# Fitting a helical minibinder to a Ligilactobacillus phage tail protein

The site on this Ligilactobacillus phage tail protein posed a mixed chemical problem. Its helices displayed leucines, methionines and phenylalanines among acidic and amide side chains, so a binder had to cover nonpolar surface without stripping water from polar groups and leaving them unpaired. All structures and binding effects described here came from prediction rather than measurement.

Target sequence: MMVKINTKKLGLKKPVFVKVTVKKIKLADMMMNKLLKLGIEQDRTELLKERDSSNEDFVNNAIKMNNMEIEFADSAFDFLQKALNLSNKERDLAEDNLTFEELGNYINYVIMRIKGQSEEDIKAMMNSEVKKDKDPKKELDA

Starting minibinder, 63 residues: GPSLETQIIATKHRIVSLKFRIFGLRQKVRENGSEEYKEALAEARRQLSAALGRLKRLLEEAQ

Predicted structure:
């Protein structure tokens, strides 16, 4: 099955067509698991840590967090390059054009497309999140 | 009403978006230390904590 993936946000002029092989599905699943796992332990540690730390401890923690961010970004762009068959030049362009927030939104989009969600389904899901309304009480479904 | 599976998928992707937003906001705070960015960062961290809690509840319901 071929899936059309929009690449405008990467700075590319043409969409890519991805053959959804077992390898591509595995790549998407591994990336999602990595994204969900990455930083969970760190987030808990930061929530539990005392604020009073030595200057050396503060600097060491900051370096550790920065290294995690670099690894995270590299892993995300490596995923995009492999999933969309981007050249190194195209990957460099994407790195120059995307903020972290835009990268996260685009990774979500690519994973959902590979996993079989339509453009319409993804749009509806994202619009639901943007409205920010608290869910009304569940009502009887027809 | 969205299915339980749809809610789980949406929550997982929201968690990913929030993590990337937090990374970006941390970079902006390091660059200029603006109070506006610090407040946005704190809010994004609260939203991530809430989204993780929601995912836990949804997964428990799906058992």
């Amino acid at each position: 099955m071929m899936v059309k993936i929009n690449t405008k946000k990467l700075g590319l002029k043409k969409p890519v067509f991805v053959k959804v092989t077992v390898k591509k599905i595995k790549l998407a699943d591994m990336m999602m698991n990595k994204l969900l796992k990455l930083g969970i332990e760190q987030d808990r540690t930061e929530l539990l840590k005392e604020r009073d730390s030595s200057n050396e401890d503060f600097v060491n923690n900051a370096i550790k967090m920065n290294n995690m961010e670099i690894e995270f970004a590299d892993s995300a762009f490596d995923f995009l390059q492999k999933a969309l068959n981007l050249s190194n030049k195209e990957r460099d362009l994407a790195e120059d054009n995307l903020t972290f927030e835009e990268l996260g939104n685009y990774i979500n989009y690519v994973i959902m497309r590979i996993k079989g969600q339509s453009e319409e389904d993804i749009k509806a899901m994202m619009n639901s999140e943007v409205k920010k309304d608290k869910d009304p009480k569940k009502e009887l479904d027809a | 009403g969205p299915s339980l599976e749809t809610q789980i998928i949406a929550t997982k992707h929201r968690i990913v978006s929030l993590k990337f937003r937090i990374f970006g906001l941390r970079q902006k705070v390091r660059e200029n230390g603006s109070e506006e960015y610090k407040e946005a960062l704190a809010e994004a961290r609260r939203q991530l904590s809430a989204a993780l809690g929601r995912l836990k509840r949804l997964l428990e319901e799906a058992q």

The binder's first helix supplied most of the starting interface. Each variant was made from the current lead, the best design up to that point, and compared with it.

## Arg45→Tyr

Arg45, on the binder's second helix, formed a salt bridge with target Glu46. Replacing it with tyrosine was predicted to strengthen binding, and the mutation was carried forward. The ring lay against Glu46, while binder Lys19 gained contact with target Leu38. Exposed salt bridges compete with water, so covering surface may have been worth more than pairing charges here.

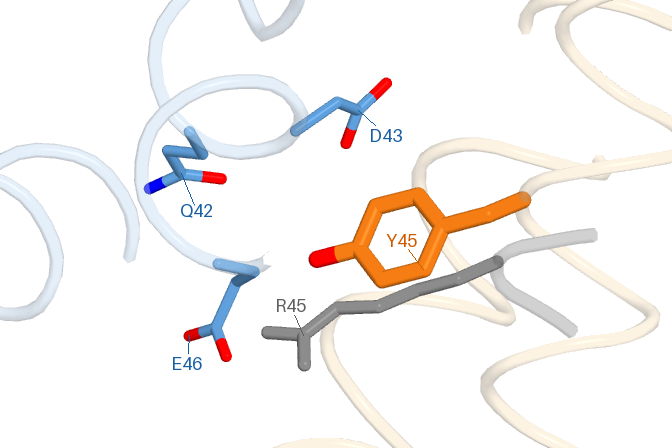
Arg45→Tyr is shown with the old side chain gray, the new one orange, and target Gln42, Asp43 and Glu46 blue. Here and below, any dashes link polar atoms that lie close in one sampled model; the description keeps to bonds found in a majority of the models.

## Lys19→Leu

On the first helix, binder Lys19 hydrogen-bonded to the backbone of target Leu35, Leu36 and Leu38. Leucine was computed to be favorable and joined the current lead. It nestled against target Leu35, Leu38 and Gln42. Binder Tyr45 also gained a hydrogen bond to Gln42 and contact with target Met65, and binder Leu48 met target Asp43. Avoiding a partly buried charge probably outweighed the lost hydrogen bonds.

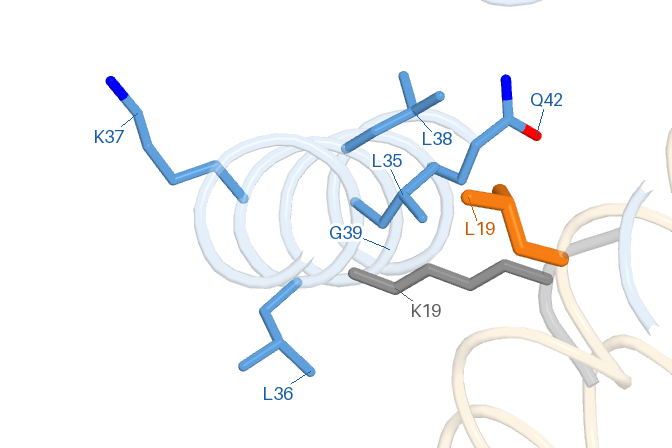
Lys19→Leu is shown beside target Leu35, Leu36, Leu38 and Gln42.

## Gly24→Ile

Binder Gly24 only grazed target Phe100. Isoleucine was predicted to destabilize the complex and was dropped. Although it reached target Phe100 and Glu101, binder Arg21 lost its packing and salt bridge with Glu101, and binder Ser17 lost its hydrogen bond to target Asn105. The added bulk seemingly displaced useful polar contacts.

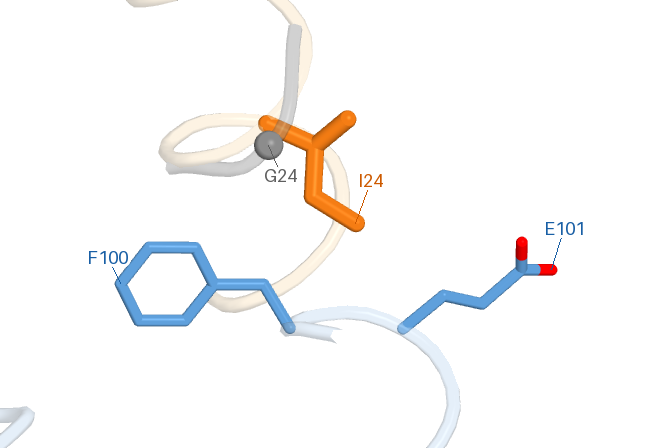
Gly24→Ile is shown with target Phe100 and Glu101.

## Tyr37→Asp

Tyr37, on the binder's second helix, had no consistent partner on the target. Aspartate was predicted to be tolerated but offered no advantage, so the current lead stood. It made no lasting contact either, which likely explained the indifference.

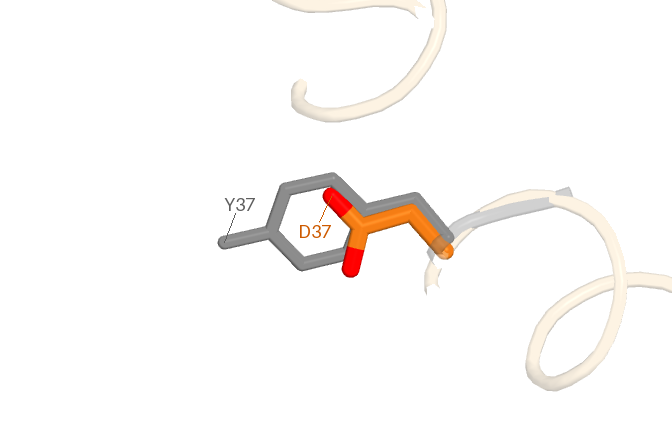
Tyr37→Asp is shown with no target residue near enough to draw.

## Phe20→Arg

Binder Phe20 sat among target Leu35, Ala76, Phe100, Leu103 and Gly104. The arginine variant was inferior by the score. Arginine kept Gly104 but otherwise turned to target Glu101 and Asn105, forming a salt bridge and a hydrogen bond, while binder Arg21 and Ser17 lost those same partners. In effect, it appeared to vacate a hydrophobic pocket merely to take over its neighbors' interactions.

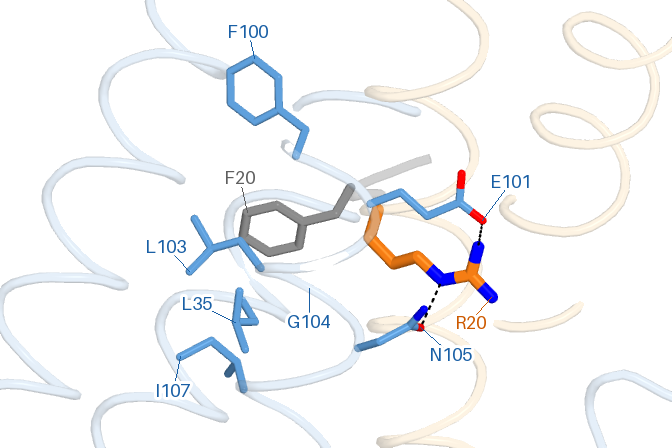
Phe20→Arg is shown among target Leu35, Phe100, Glu101, Leu103 and Asn105.

## Arg30→Lys

Binder Arg30 paired with target Glu69. With lysine, predicted binding was essentially unchanged, and arginine stayed. The salt bridge survived, as expected when the charge is conserved. Binder Arg26 lost its hydrogen bond to target Asn66, and binder Tyr45 its contact with target Met65, at no evident cost.

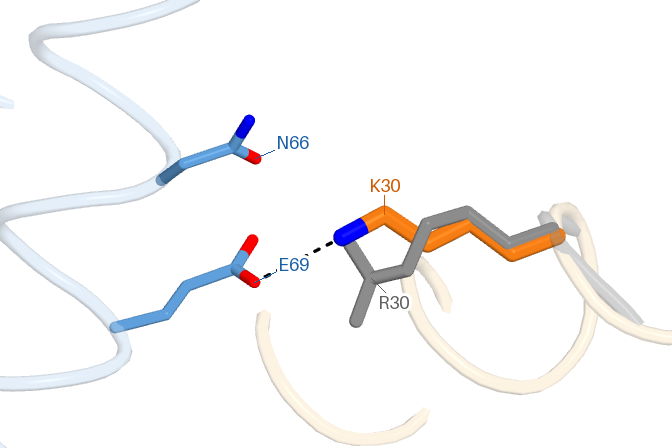
Arg30→Lys is shown near target Asn66 and Glu69.

## Arg26→Trp

Binder Arg26 lay against target Met65, hydrogen-bonded to Asn66 and formed a salt bridge with Glu69. Tryptophan was computed to be about neutral and was not adopted. Its ring covered target Phe58, Ala62 and Met65, and binder Val29 also reached Phe58 as several other contacts shifted. New nonpolar packing plausibly offset the lost polar bonds.

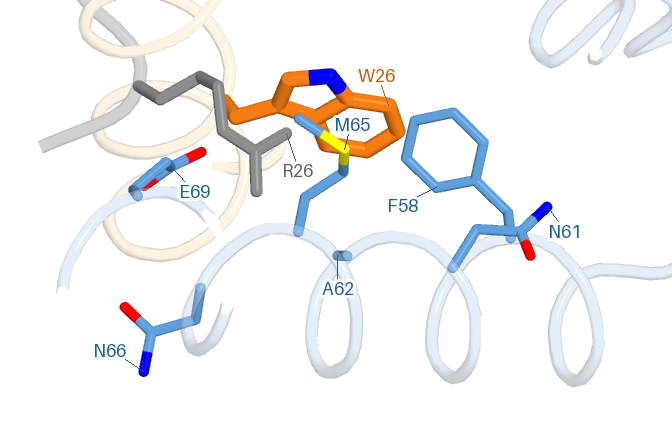
Arg26→Trp is shown with target Phe58, Ala62, Met65, Asn66 and Glu69.

## Arg14→Asn/Phe20→Arg

Binder Arg14 formed salt bridges with target Glu129 and Asp133, while binder Phe20 occupied its hydrophobic pocket. Together, these mutations were predicted to be damaging. Asn14 made only a backbone hydrogen bond with Glu129, and Arg20 again took target Glu101 and Asn105 from its neighbors. Phe20→Arg had been unfavorable alone, making it the likelier cause.

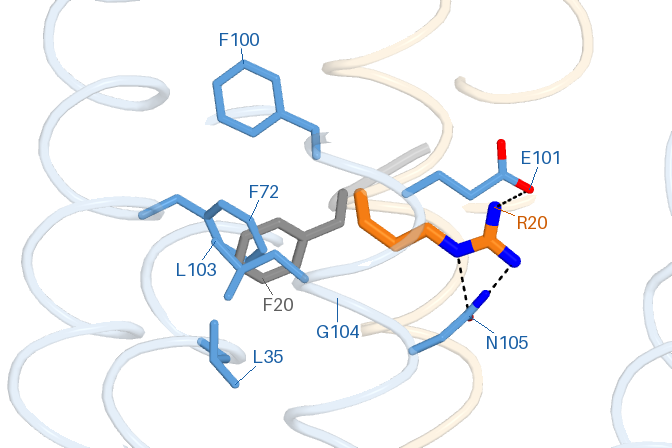
Phe20→Arg from this pair is shown with target Leu35, Phe72, Phe100, Glu101 and Asn105.

## Tyr45→Leu

Binder Tyr45 touched target Gln42, Glu46 and Met65, with a hydrogen bond to Gln42. The leucine variant was level by the score, and tyrosine remained. Leucine still rested on Gln42 and Glu46, and binder Arg26 picked up a hydrogen bond to Gln42. This suggested that position 45 needed packing surface more than an aromatic ring.

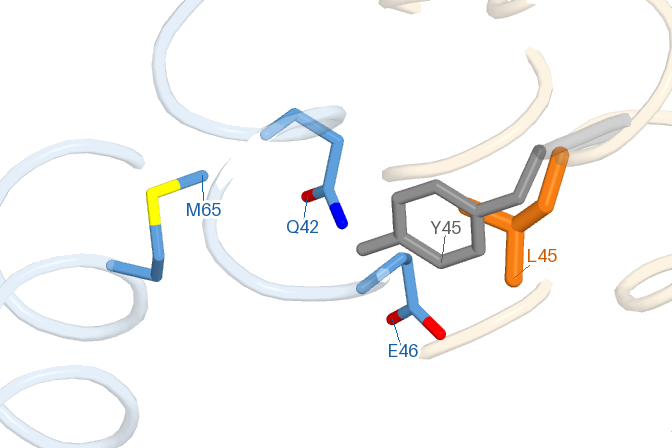
Tyr45→Leu is shown beside target Gln42, Glu46 and Met65.

## Ile15→Leu/Arg26→Gln

Binder Ile15 contacted target Leu36, and binder Arg26 engaged target Met65, Asn66 and Glu69. The double mutation was predicted to weaken binding. Leu15 preserved the Leu36 contact, but Gln26 only brushed target Gln42 and Met65, and binder Ser49 lost a hydrogen bond to target Asp43. Unlike tryptophan, glutamine offered little in exchange for arginine's contacts, a plausible cause although neither mutation was tested alone.

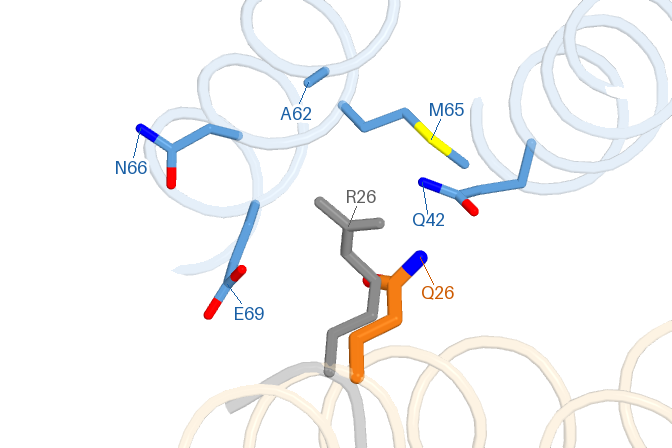
Arg26→Gln is shown with target Gln42, Met65, Asn66 and Glu69.

## Leu48→Ile

Leu48, on the binder's second helix, leaned on target Asp43. Its isomer isoleucine was computed to be unfavorable. It scarcely reached target Gly39 and Asp43, while binder Phe23 and Tyr45 lost contact with target Gln42 and Met65, respectively. Branching closer to the backbone probably put the same bulk where it fitted less well.

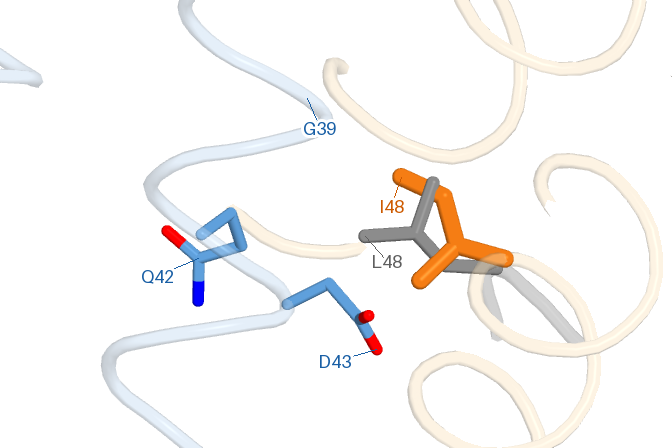
Leu48→Ile is shown near target Gly39, Gln42 and Asp43.

## Arg14→Met

Binder Arg14 lay along target Glu129 and paired with both it and Asp133. Methionine was predicted to be tolerated, without displacing the current lead. It retained packing against Glu129, though both salt bridges disappeared, as did the bond from binder Ser17 to target Asn105. These charge pairs apparently added little net stability.

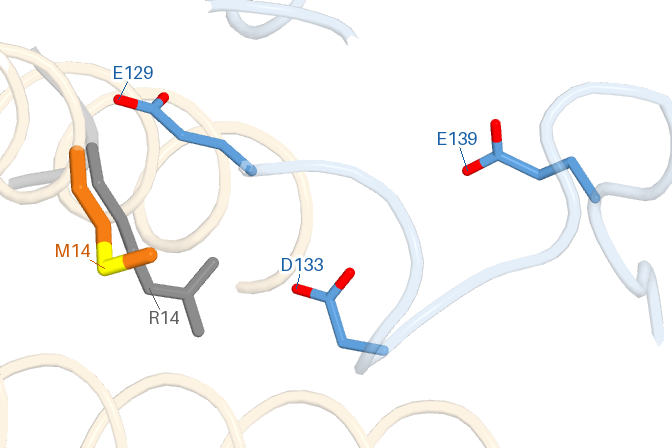
Arg14→Met is shown with target Glu129, Asp133 and Glu139.

## Leu19→Ala/Gln63→Ser

Binder Leu19 touched target Leu35, Leu38 and Gln42, whereas the binder's terminal Gln63 had no regular partner. This variant was superior by the score and became the current lead. Ala19 kept Leu38 and made a backbone hydrogen bond with Gln42, while Ser63 stayed unengaged. Binder Ile22, Phe23 and Arg30 gained contacts with target Gln42, Met68 and Asn66, respectively. In exchange, Phe23 left Gln42, and binder Tyr45 lost its Gln42 hydrogen bond and its contact with target Met65. A smaller residue at 19 may have let the helix settle differently, but the two mutations were not separated.

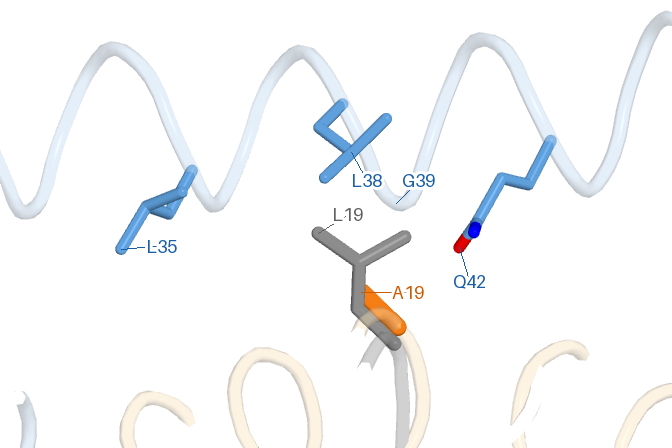
Leu19→Ala is shown among target Leu35, Leu38, Gly39 and Gln42.

## Arg30→Glu

Binder Arg30 now hydrogen-bonded to target Asn66 besides pairing with Glu69. Reversing its charge left predicted binding about the same, and the mutation was not kept. Glu30 made no persistent contact. Presumably it could face solvent at this edge of the site, where arginine's bonds were worth little.

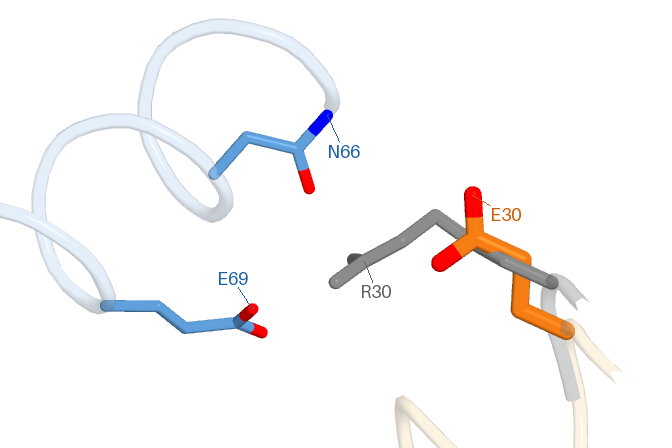
Arg30→Glu is shown near target Asn66 and Glu69.

## Gln7→Ile/Arg54→Ala

Binder Gln7 lacked a stable target contact, and binder Arg54 sat near the similarly charged target Lys132. The pair of mutations was computed to be neutral, leaving the current lead in place. Neither new residue engaged the target, and any repulsion relieved was probably weak.

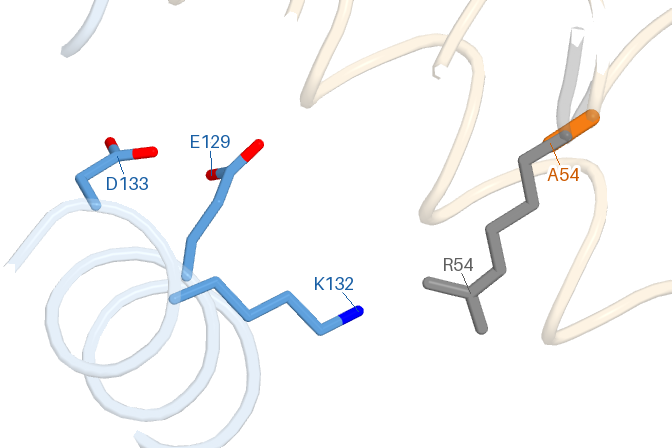
Arg54→Ala is shown with target Glu129, Lys132 and Asp133.

## Leu59→Glu

Leu59, late in the binder's second helix, made no sustained contact with the target. Glutamate was comparable by the score and was not retained. It too stayed off the interface, which likely accounted for the result.

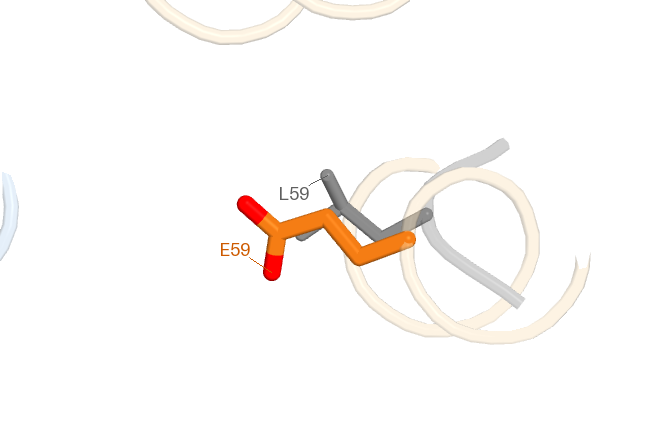
Leu59→Glu is shown without target residues, none being close enough to draw.

## Phe20→Met

In the current lead, binder Phe20 contacted target Leu35, Phe100, Leu103 and Gly104. Methionine was predicted to destabilize the complex. It kept Phe100 and Gly104 and reached target Phe72, but lost both leucines. Hydrophobicity alone therefore seemed insufficient, with a broad, rigid ring filling this pocket better than a flexible chain.

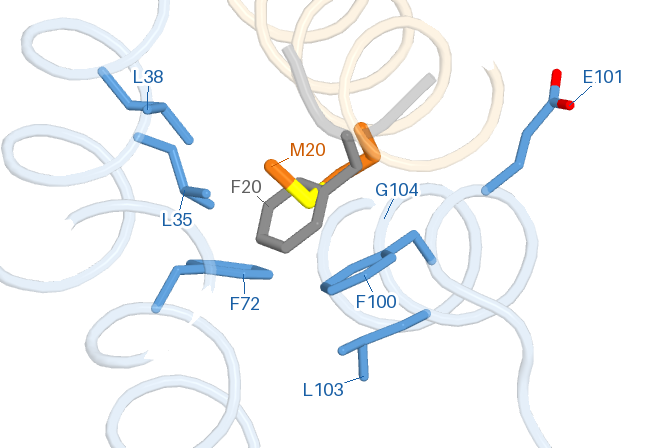
Phe20→Met is shown among target Leu35, Phe72, Phe100, Leu103 and Gly104.

## Arg14→Glu

Binder Arg14 rested against target Glu129 and formed a salt bridge with Asp133. Glutamate was predicted to be tolerated, with no gain to carry forward. It placed a negative charge near Glu129, while binder Arg54 no longer sat close to target Lys132. As with methionine, the result suggested that charge mattered little here, perhaps because water screened it.

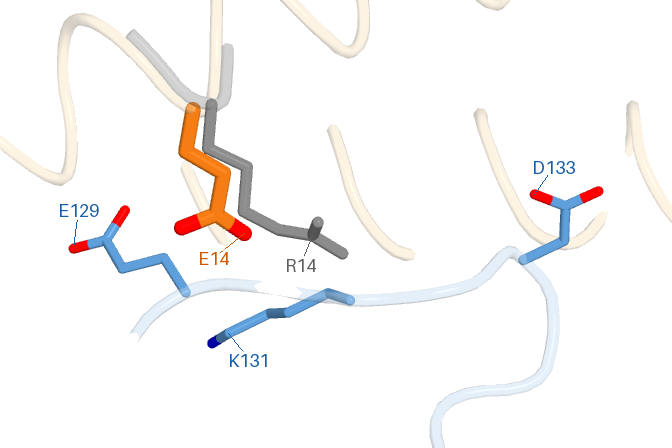
Arg14→Glu is shown with target Glu129, Lys131 and Asp133.

## Ile9→Asp/Tyr45→Gln

Binder Ile9 skimmed target Gln117 and Met125, and binder Tyr45 covered target Gln42 and Glu46. The combination was computed to be unfavorable. Asp9 had no lasting contact, Gln45 kept only Glu46, and binder Phe23 parted from target Phe72. Both mutations removed nonpolar surface, so either or both could have been responsible.

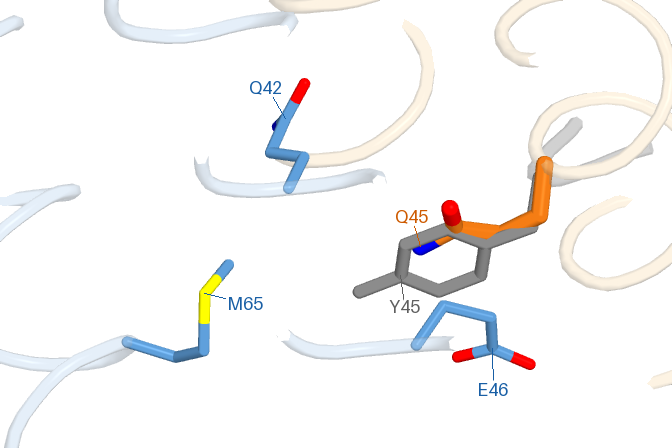
Tyr45→Gln is shown beside target Gln42, Glu46 and Met65.

## The final design and what this target wants

The best design overall carried Lys19→Ala/Arg45→Tyr/Gln63→Ser. It was far superior to the start by the score, and its interface was predicted with confidence.

Final sequence: GPSLETQIIATKHRIVSLAFRIFGLRQKVRENGSEEYKEALAEAYRQLSAALGRLKRLLEEAS

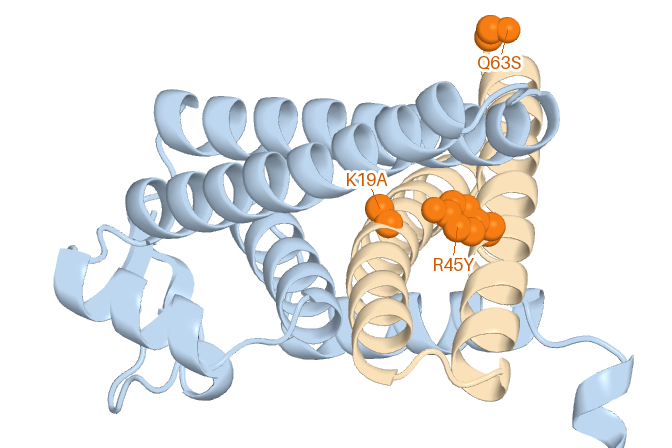
The final complex is shown with the target pale blue, the binder pale orange, and side chains that differ from the start as orange spheres.

The predictions favored a nonpolar center on the binder's first helix. Position 20 preferred phenylalanine to arginine or methionine against target Leu35, Phe100, Leu103 and Gly104. Position 19 favored an uncharged residue, ultimately alanine, and position 24 did better with glycine than with isoleucine. Binder Phe23 covered target Leu38, Met68, Phe72 and Phe100, while binder His13 and Val16 met target Met32 and Asn108. These three were never mutated, so their importance was inferred from contacts alone.

Around that center, the predictions favored side chains with reach and packing surface: arginine or tryptophan at binder position 26, tyrosine or leucine at 45, and leucine rather than isoleucine at 48. The salt bridges from positions 14 and 30 appeared dispensable, even to the point of charge reversal. The things to avoid, by these predictions, were positive charge at 19 or 20, bulk at 24, and new contacts made at the expense of those that binder Ser17 and Arg21 already held.